Design review of an antibody Fv against a CPCC domain protein

The site posed a problem of mixed chemistry: exposed aromatic and aliphatic side chains lay among carboxylates and an arginine, so a binder had to cover nonpolar surface without leaving buried charges unpaired. The target was a cysteine-rich CPCC domain-containing protein from Pseudomonadaceae.

Target sequence: MFACPCCGYFSLSSSASYEICSVCFWEDDGVRDEHTVSGPNQATLATARQNLAEFGACDLASVDRVDRQARERYRAPEAPVD

Starting Fv: VH: QVQLVQSGAEVKKPGSSVKVSCKASGGTFRSYEISWVRQAPGQGLEWMGGIFPIFGTANYAQKFQGRVTITADESTSTAYMELSSLRSEDTAVYYCARDESKKFALEFWGQGTLVTVSS VL: DIQMTQSPSSLSASVGDRVTITCRASQSIINLLNWYQQKPGKAPKLLIYAANKLQSGVPSRFSGSGSGTDFTLTISSLQPEDFATYYCQQIHGLVMTFGQGTKVEIK

Folding the sequences together gives this model.
């Protein structure tokens, strides 16, 4: 399993293959730079992560499509070391 | 390139059931919703329901709740729609359709399957 | 489910005319509203998604606008190949709803 670049959960079966993360609904098009606009998502990772923190999905259009139970199925992101 | 190929036309009697298949190729089957839309002769488009294969759960239009079952088989990249208790007003062309990006739209459509319900 | 009302139900126009079709939602929605074109005997074709974004391969004479409850499809200069029925479709939650359609006839 591969980490979603937006939420960090190991929810992706492959990397950069246009797979949608079930935790936050980000489409992994291979964008990794925080400020590069992702074509499929029409947003940067910076914006998507803010959205995730605010309302639980990478963008407003995706709020109803996230799988509320996905966090129970996938390995959580590692916390940053401060 | 994404293609959706549906099973062939069917003639059914009232009270029976029909199961239409939709085989997808050329995309990421599990990540995007497959919807079923029907169109009776001379009528408009009617969304019946859809499924995200990755979630394994289906959602239905209120009108069809209880009569329609939508499923997906990831191993064959095929979705199915089964409509039960058929009536003559269920005579229609049944389409499968899907998004292959985050447009939240029905970008790719199957060729349609005519289902005729007659005694 | 949200109700979608298209108007007009049909219209006749000449080649070169500006054509406007409207779609009204029964309650305010986010801009998950799409437009489709359908010709007789064919599957629908996506024209506009997210209210105003043009699908790849669709001529630029098609445009979408609106927000909230009122949405519009515009054909800036009608062409002979634009004879078709047009549908709006909204998405609210996990449910999709089509408008009843607008038939465009060309003289």
């Amino acid at each position: 399993m591969f980490a979603c670049p937006c939420c960090g959960y190991f929810s992706l079966s492959s990397s950069a293959s246009y797979e949608i993360c079930s935790v936050c609904f980000w489409e992994d098009d291979g964008v990794r730079d925080e400020h590069t606009v992702s074509g499929p998502n029409q947003a940067t990772l910076a914006t998507a992560r803010q959205n995730l923190a605010e309302f639980g999905a990478c963008d407003l259009a995706s709020v109803d499509r996230v799988d509320r139970q996905a966090r129970e199925r996938y390995r959580a992101p590692e916390a940053p070391v401060d | 390139q994404v293609q959706l190929v549906q099973s062939g036309a069917e003639v059914k009697k009232p009270g029976s059931s029909v199961k239409v298949s939709c085989k997808a190729s050329g995309g990421t089957f599990r990540s995007y919703e497959i919807s079923w839309v029907r169109q009776a002769p001379g009528q408009g488009l009617e969304w019946m329901g859809g499924i995200f294969p990755i979630f394994g759960t289906a959602n239905y239009a209120q009108k069809f709740q209880g009569r329609v079952t939508i499923t997906a088989d990831e191993s064959t990249s095929t979705a199915y729609m089964e409509l039960s208790s058929l009536r003559s007003e269920d005579t229609a062309v049944y389409y499968c359709a899907r998004d292959e990006s985050k447009k939240f739209a029905l970008e790719f459509w199957g060729q349609g399957t005519l289902v005729t319900v007659s005694s | 489910d949200i109700q979608m009302t298209q108007s007009p139900s049909s219209l006749s126009a000449s080649v070169g005319d500006r054509v406007t079709i409207t779609c009204r939602a029964s309650q305010s929605i986010i801009n998950l509203l799409n437009w489709y074109q359908q010709k007789p005997g064919k599957a629908p074709k996506l024209l506009i998604y997210a209210a105003n974004k043009l699908q790849s391969g669709v001529p630029s004479r098609f445009s979408g606008s609106g927000s909230g409850t009122d949405f519009t499809l515009t054909i800036s200069s009608l062409q002979p190949e634009d004879f078709a029925t047009y549908y709006c479709q909204q998405i609210h939650g996990l449910v999709m709803t089509f408008g009843q359609g607008t038939k465009v006839e060309i003289k």

All structures and binding outcomes described here were computed, and none was measured. Binder residues are marked HC for the heavy chain or LC for the light chain, and unmarked residues belong to the target. Numbering runs sequentially along each chain. Each variant was made from, and compared with, the best design so far, called the template.

The first variant changed HC phenylalanine 104 to glutamate, and its predicted engagement with the target faded. In the template, this CDR-H3 ring rested against Phe25 on a target strand and against the helical residues Ala61, Ser62 and Arg65. The variant could not be placed reliably on the target. A plausible reading was that it gave up aromatic packing and put a charge where shedding water was costly.

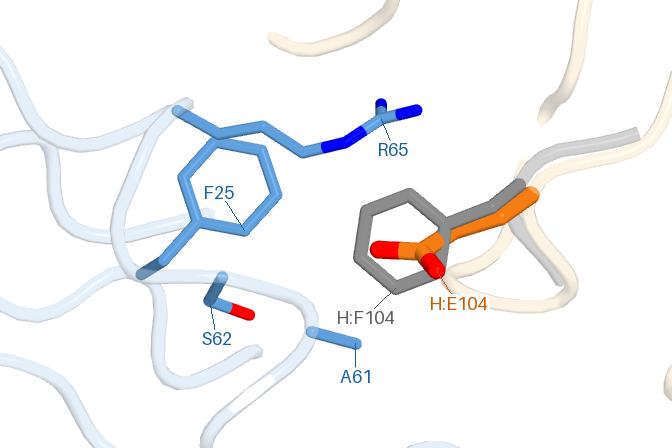
HC phenylalanine 104 (gray) to glutamate (orange), with target Phe25, Ala61, Ser62 and Arg65 in blue. Throughout, dashed lines are the polar contacts of just the one model drawn; the text goes by what most predictions agree on, which may be fewer bonds.

The binder was next modified through HC phenylalanine 104 to proline, and its predicted affinity fell. No dependable bound structure emerged. Proline's small ring probably could not span the space between Phe25 and Arg65, and its constrained backbone may also have reshaped the loop.

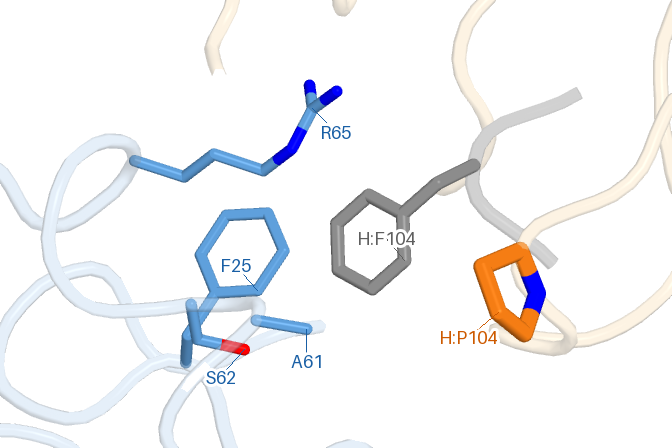
HC phenylalanine 104 to proline, beside target Phe25, Ala61, Ser62 and Arg65.

Carrying HC phenylalanine 104 to aspartate, the binder was expected to bind less readily. Its position on the target was again uncertain. Like glutamate, aspartate might in principle have paired with Arg65, but that possibility apparently did not make up for the missing ring.

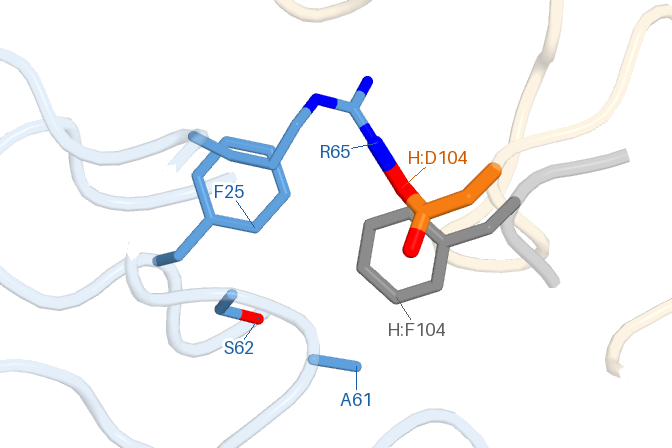
HC phenylalanine 104 to aspartate, with target Phe25, Ala61, Ser62 and Arg65.

After the mutation of LC leucine 32 to valine, the computed affinity was lower. The leucine, in CDR-L1, had lain against Ala61, whereas the variant gave no trustworthy pose. Valine is also nonpolar but is shorter and branches nearer the backbone, which suggested that reach and shape mattered here.

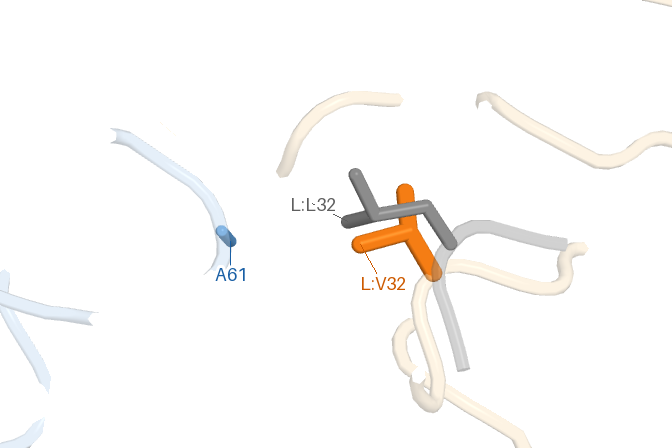
LC leucine 32 to valine, next to target Ala61.

With HC lysine 102 changed to isoleucine, the binder was predicted to underperform the template. This CDR-H3 lysine had packed against Ile20, Phe25 and Glu27, formed a salt bridge with Asp59, and hydrogen-bonded to Asn41, Ser62 and the Phe25 backbone. Its own backbone had bonded to Glu27. The variant found no convincing placement, probably because isoleucine had neither the length nor the amine to serve that polar network.

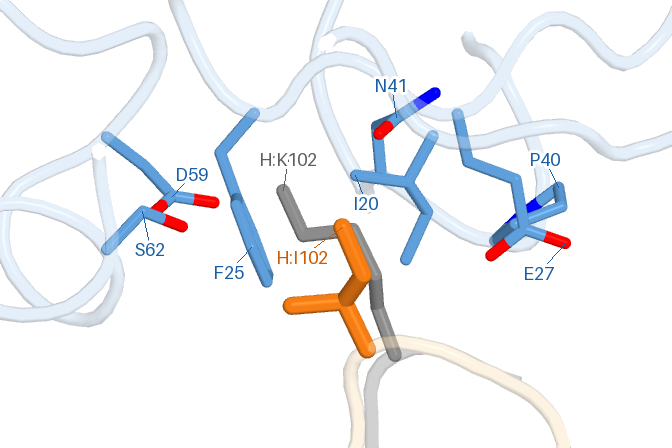
HC lysine 102 to isoleucine, laid onto the template's pose, with target Ile20, Phe25, Glu27, Pro40, Asn41, Asp59 and Ser62.

For the LC isoleucine 91 to leucine variant, modelled engagement remained about steady. The CDR-L3 isoleucine had only grazed Arg65, while leucine packed against it, and LC Lys53 gained a hydrogen bond to Gln42. These additions brought no clear advantage, and the starting design remained the template.

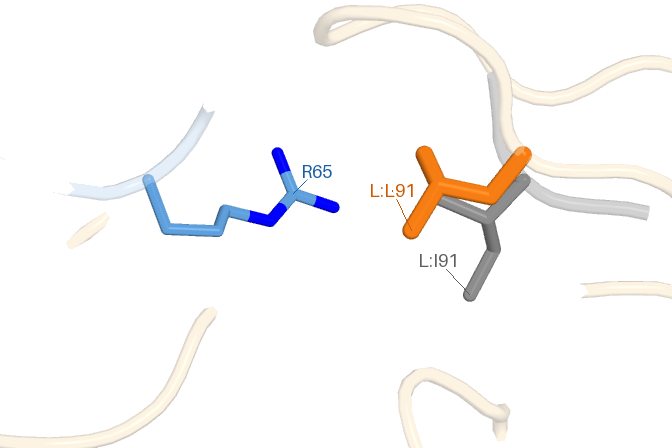
LC isoleucine 91 to leucine, beside target Arg65.

When HC serine 31 was changed to asparagine, predicted affinity rose. Serine at this CDR-H1 position had only brushed Glu19 and Ile20. Asparagine hydrogen-bonded to the Tyr18 backbone and settled against Ile20, so its longer amide side chain seemed better able to reach the strand. Meanwhile, HC Tyr32 lost its own bond to the Tyr18 backbone, HC Phe55 left Asp67, and the HC Lys102 backbone lost its bond to Glu27. This variant became the template.

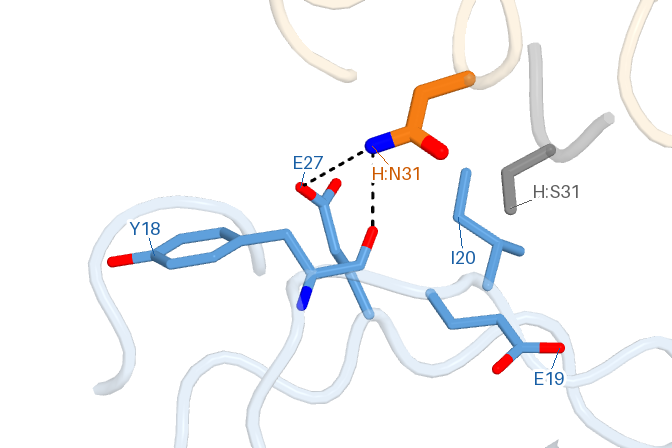
HC serine 31 to asparagine, with target Tyr18, Glu19, Ile20 and Glu27.

Bearing LC leucine 94 to alanine, the binder was expected to bind much as before. The CDR-L3 leucine had leaned on Asp64 and Arg65, which alanine scarcely reached. The backbone of LC Gly93 lost a hydrogen bond to Arg65, while HC Ile54 gained packing against Glu19. The changes may have offset one another, and the template stayed as it was.

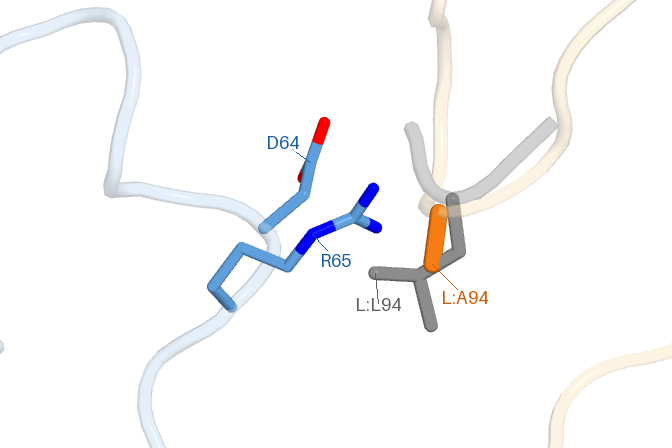
LC leucine 94 to alanine, near target Asp64 and Arg65.

After the mutation of HC phenylalanine 104 to histidine, predicted affinity was lower. In this template the phenyl ring contacted Phe25, Ala61 and Arg65, and no reliable complex was obtained with histidine. Aromatic character alone appeared insufficient when the ring was smaller and more polar.

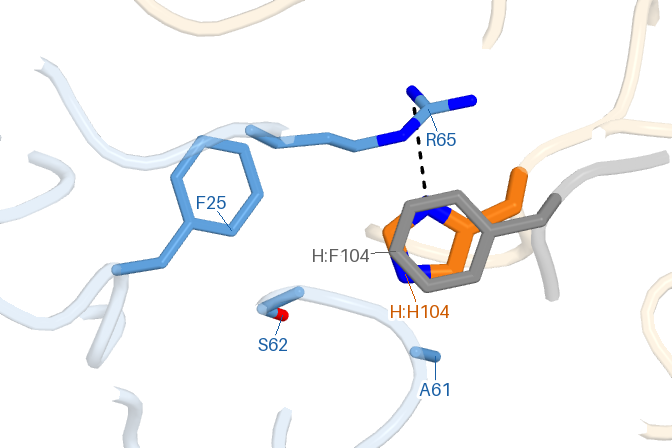
HC phenylalanine 104 to histidine, among target Phe25, Ala61, Ser62 and Arg65.

With HC phenylalanine 104 changed to isoleucine, the binder trailed the template in the predictions. Its binding geometry was unresolved as well. Isoleucine kept the position hydrophobic, so the likely deficit was the broad, flat face that phenylalanine had offered to Phe25, Ala61 and Arg65.

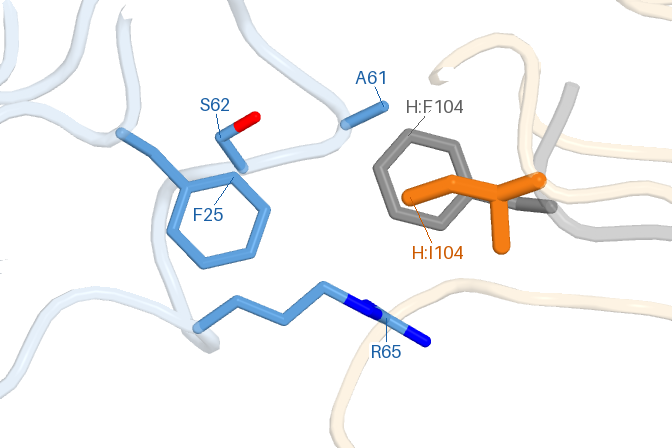
HC phenylalanine 104 to isoleucine, with target Phe25, Ala61, Ser62 and Arg65.

In the LC glycine 93 to serine variant, predicted engagement intensified greatly. Both residues at this CDR-L3 position made a backbone hydrogen bond to Arg65, so the direct contact did not explain the gain. Elsewhere, the LC Ile91 backbone gained a bond to Arg65, and new packing formed between HC Tyr32 and Glu27 and between HC Lys102 and Ile20. Packing was lost between HC Asn31 and Ile20, HC Phe52 and Arg65, and HC Lys102 and Phe25. Serine, being less flexible than glycine, may have steadied the loop against the helix. The mutation joined HC Asn31 in the template.

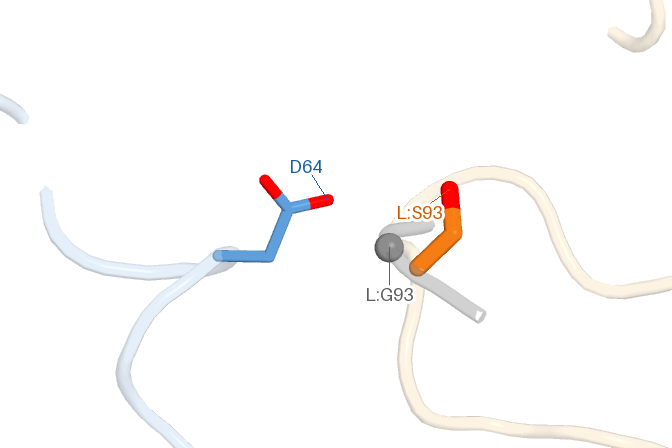
LC glycine 93 to serine, beside target Asp64.

The template was then modified through LC leucine 32 to lysine, and its computed affinity fell sharply. Leucine had still been resting on Ala61, and the variant could not be positioned with confidence. Lysine had the length that valine lacked, but probably brought a charge against a nonpolar spot on the helix.

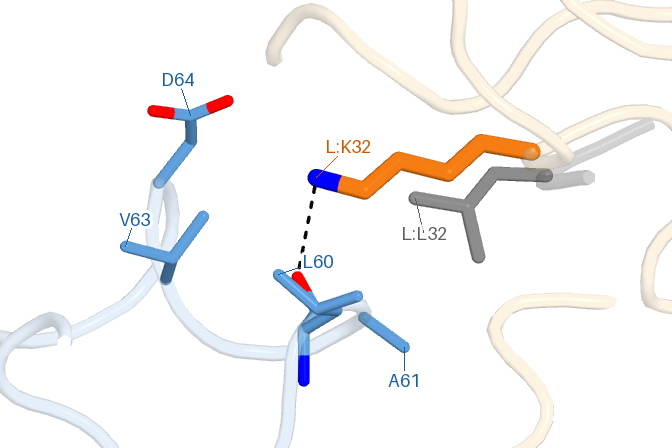
LC leucine 32 to lysine, with target Leu60, Ala61, Val63 and Asp64.

With HC asparagine 31 returned to serine, the binder was predicted to bind less readily. In this setting serine kept the hydrogen bond to the Tyr18 backbone, so that bond alone could not account for the preference for asparagine. The neighbouring HC Tyr32 lost its packing against Ile20, which suggested an indirect effect on how CDR-H1 sat. Asparagine was retained.

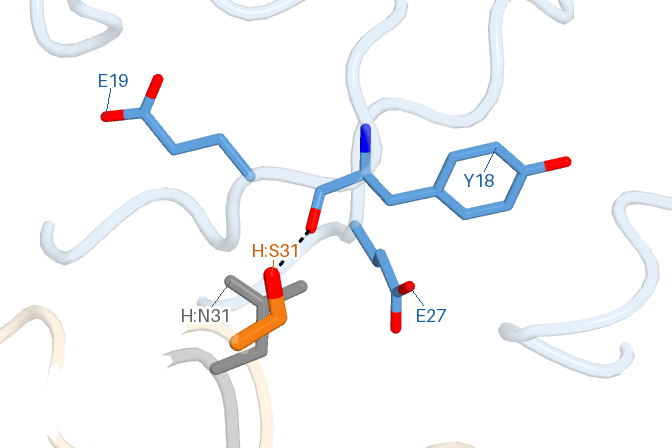
HC asparagine 31 to serine, near target Tyr18, Glu19 and Glu27.

After the mutation of HC tyrosine 32 to glycine, modelled affinity was lower. Tyrosine had covered Ile20 and Glu27 and hydrogen-bonded to the latter, while glycine made no lasting contact. HC Arg30 gained a hydrogen bond to Ser13, HC Asn31 another to the Ser17 backbone, and HC Lys102 a salt bridge with Asp59. These polar gains apparently could not replace the tyrosine, which stayed in the template.

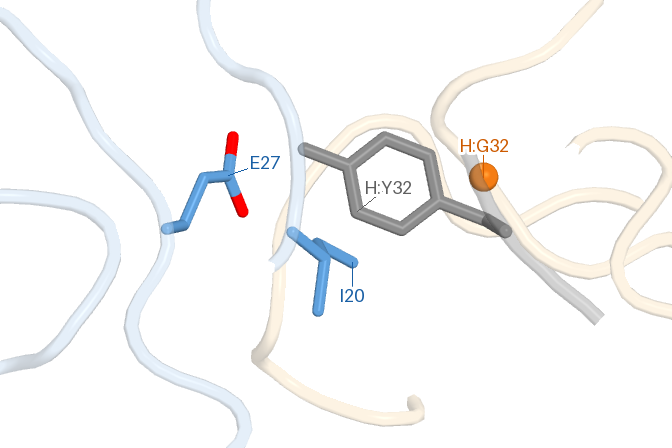
HC tyrosine 32 to glycine, beside target Ile20 and Glu27.

With LC leucine 94 changed to alanine, this time beside LC Ser93, the binder was predicted to outperform the template. Leucine had made only a backbone hydrogen bond to Asp64, and alanine kept that bond while also packing against the aspartate. The same mutation had been neutral beside LC Gly93, so serine may have set the loop where a small side chain fitted more closely. The mutation was kept.

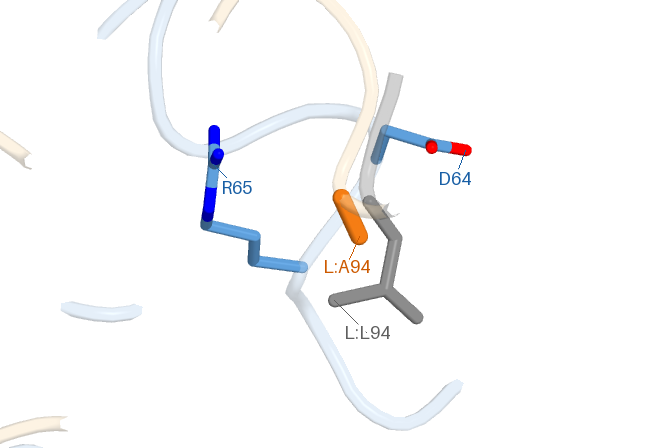
LC leucine 94 to alanine, with target Asp64 and Arg65.

The best design overall combined HC serine 31 to asparagine, LC glycine 93 to serine and LC leucine 94 to alanine. It was predicted to bind far better than the starting Fv, and its interface was modelled with confidence.

Final Fv: VH: QVQLVQSGAEVKKPGSSVKVSCKASGGTFRNYEISWVRQAPGQGLEWMGGIFPIFGTANYAQKFQGRVTITADESTSTAYMELSSLRSEDTAVYYCARDESKKFALEFWGQGTLVTVSS VL: DIQMTQSPSSLSASVGDRVTITCRASQSIINLLNWYQQKPGKAPKLLIYAANKLQSGVPSRFSGSGSGTDFTLTISSLQPEDFATYYCQQIHSAVMTFGQGTKVEIK

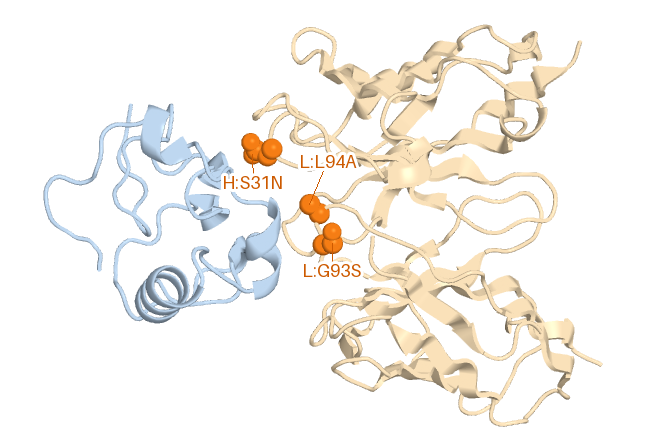
The whole final complex, with the target in pale blue, the binder in pale orange and the side chains that differ from the start as orange spheres.

The predictions favored an interface anchored by CDR-H3, with a large, nonpolar aromatic ring at HC 104 against Phe25, Ala61 and Arg65, and a lysine at HC 102 reaching Asn41 and the Phe25 backbone. Along the strands, they favored asparagine at HC 31 by the Tyr18 backbone and tyrosine at HC 32 over Ile20 and Glu27. HC Phe52 and HC Phe55 also covered Phe25, though neither was varied. On the helical side, they preferred leucine at LC 32 against Ala61, and serine at LC 93, which in the final model bonded to Asp64 and, through its backbone, to Arg65. Alanine at LC 94 helped only once that serine was present, and LC 91 tolerated leucine in the starting design. They disfavored acidic residues, proline, histidine or isoleucine at HC 104, isoleucine at HC 102, glycine at HC 32, and valine or especially lysine at LC 32.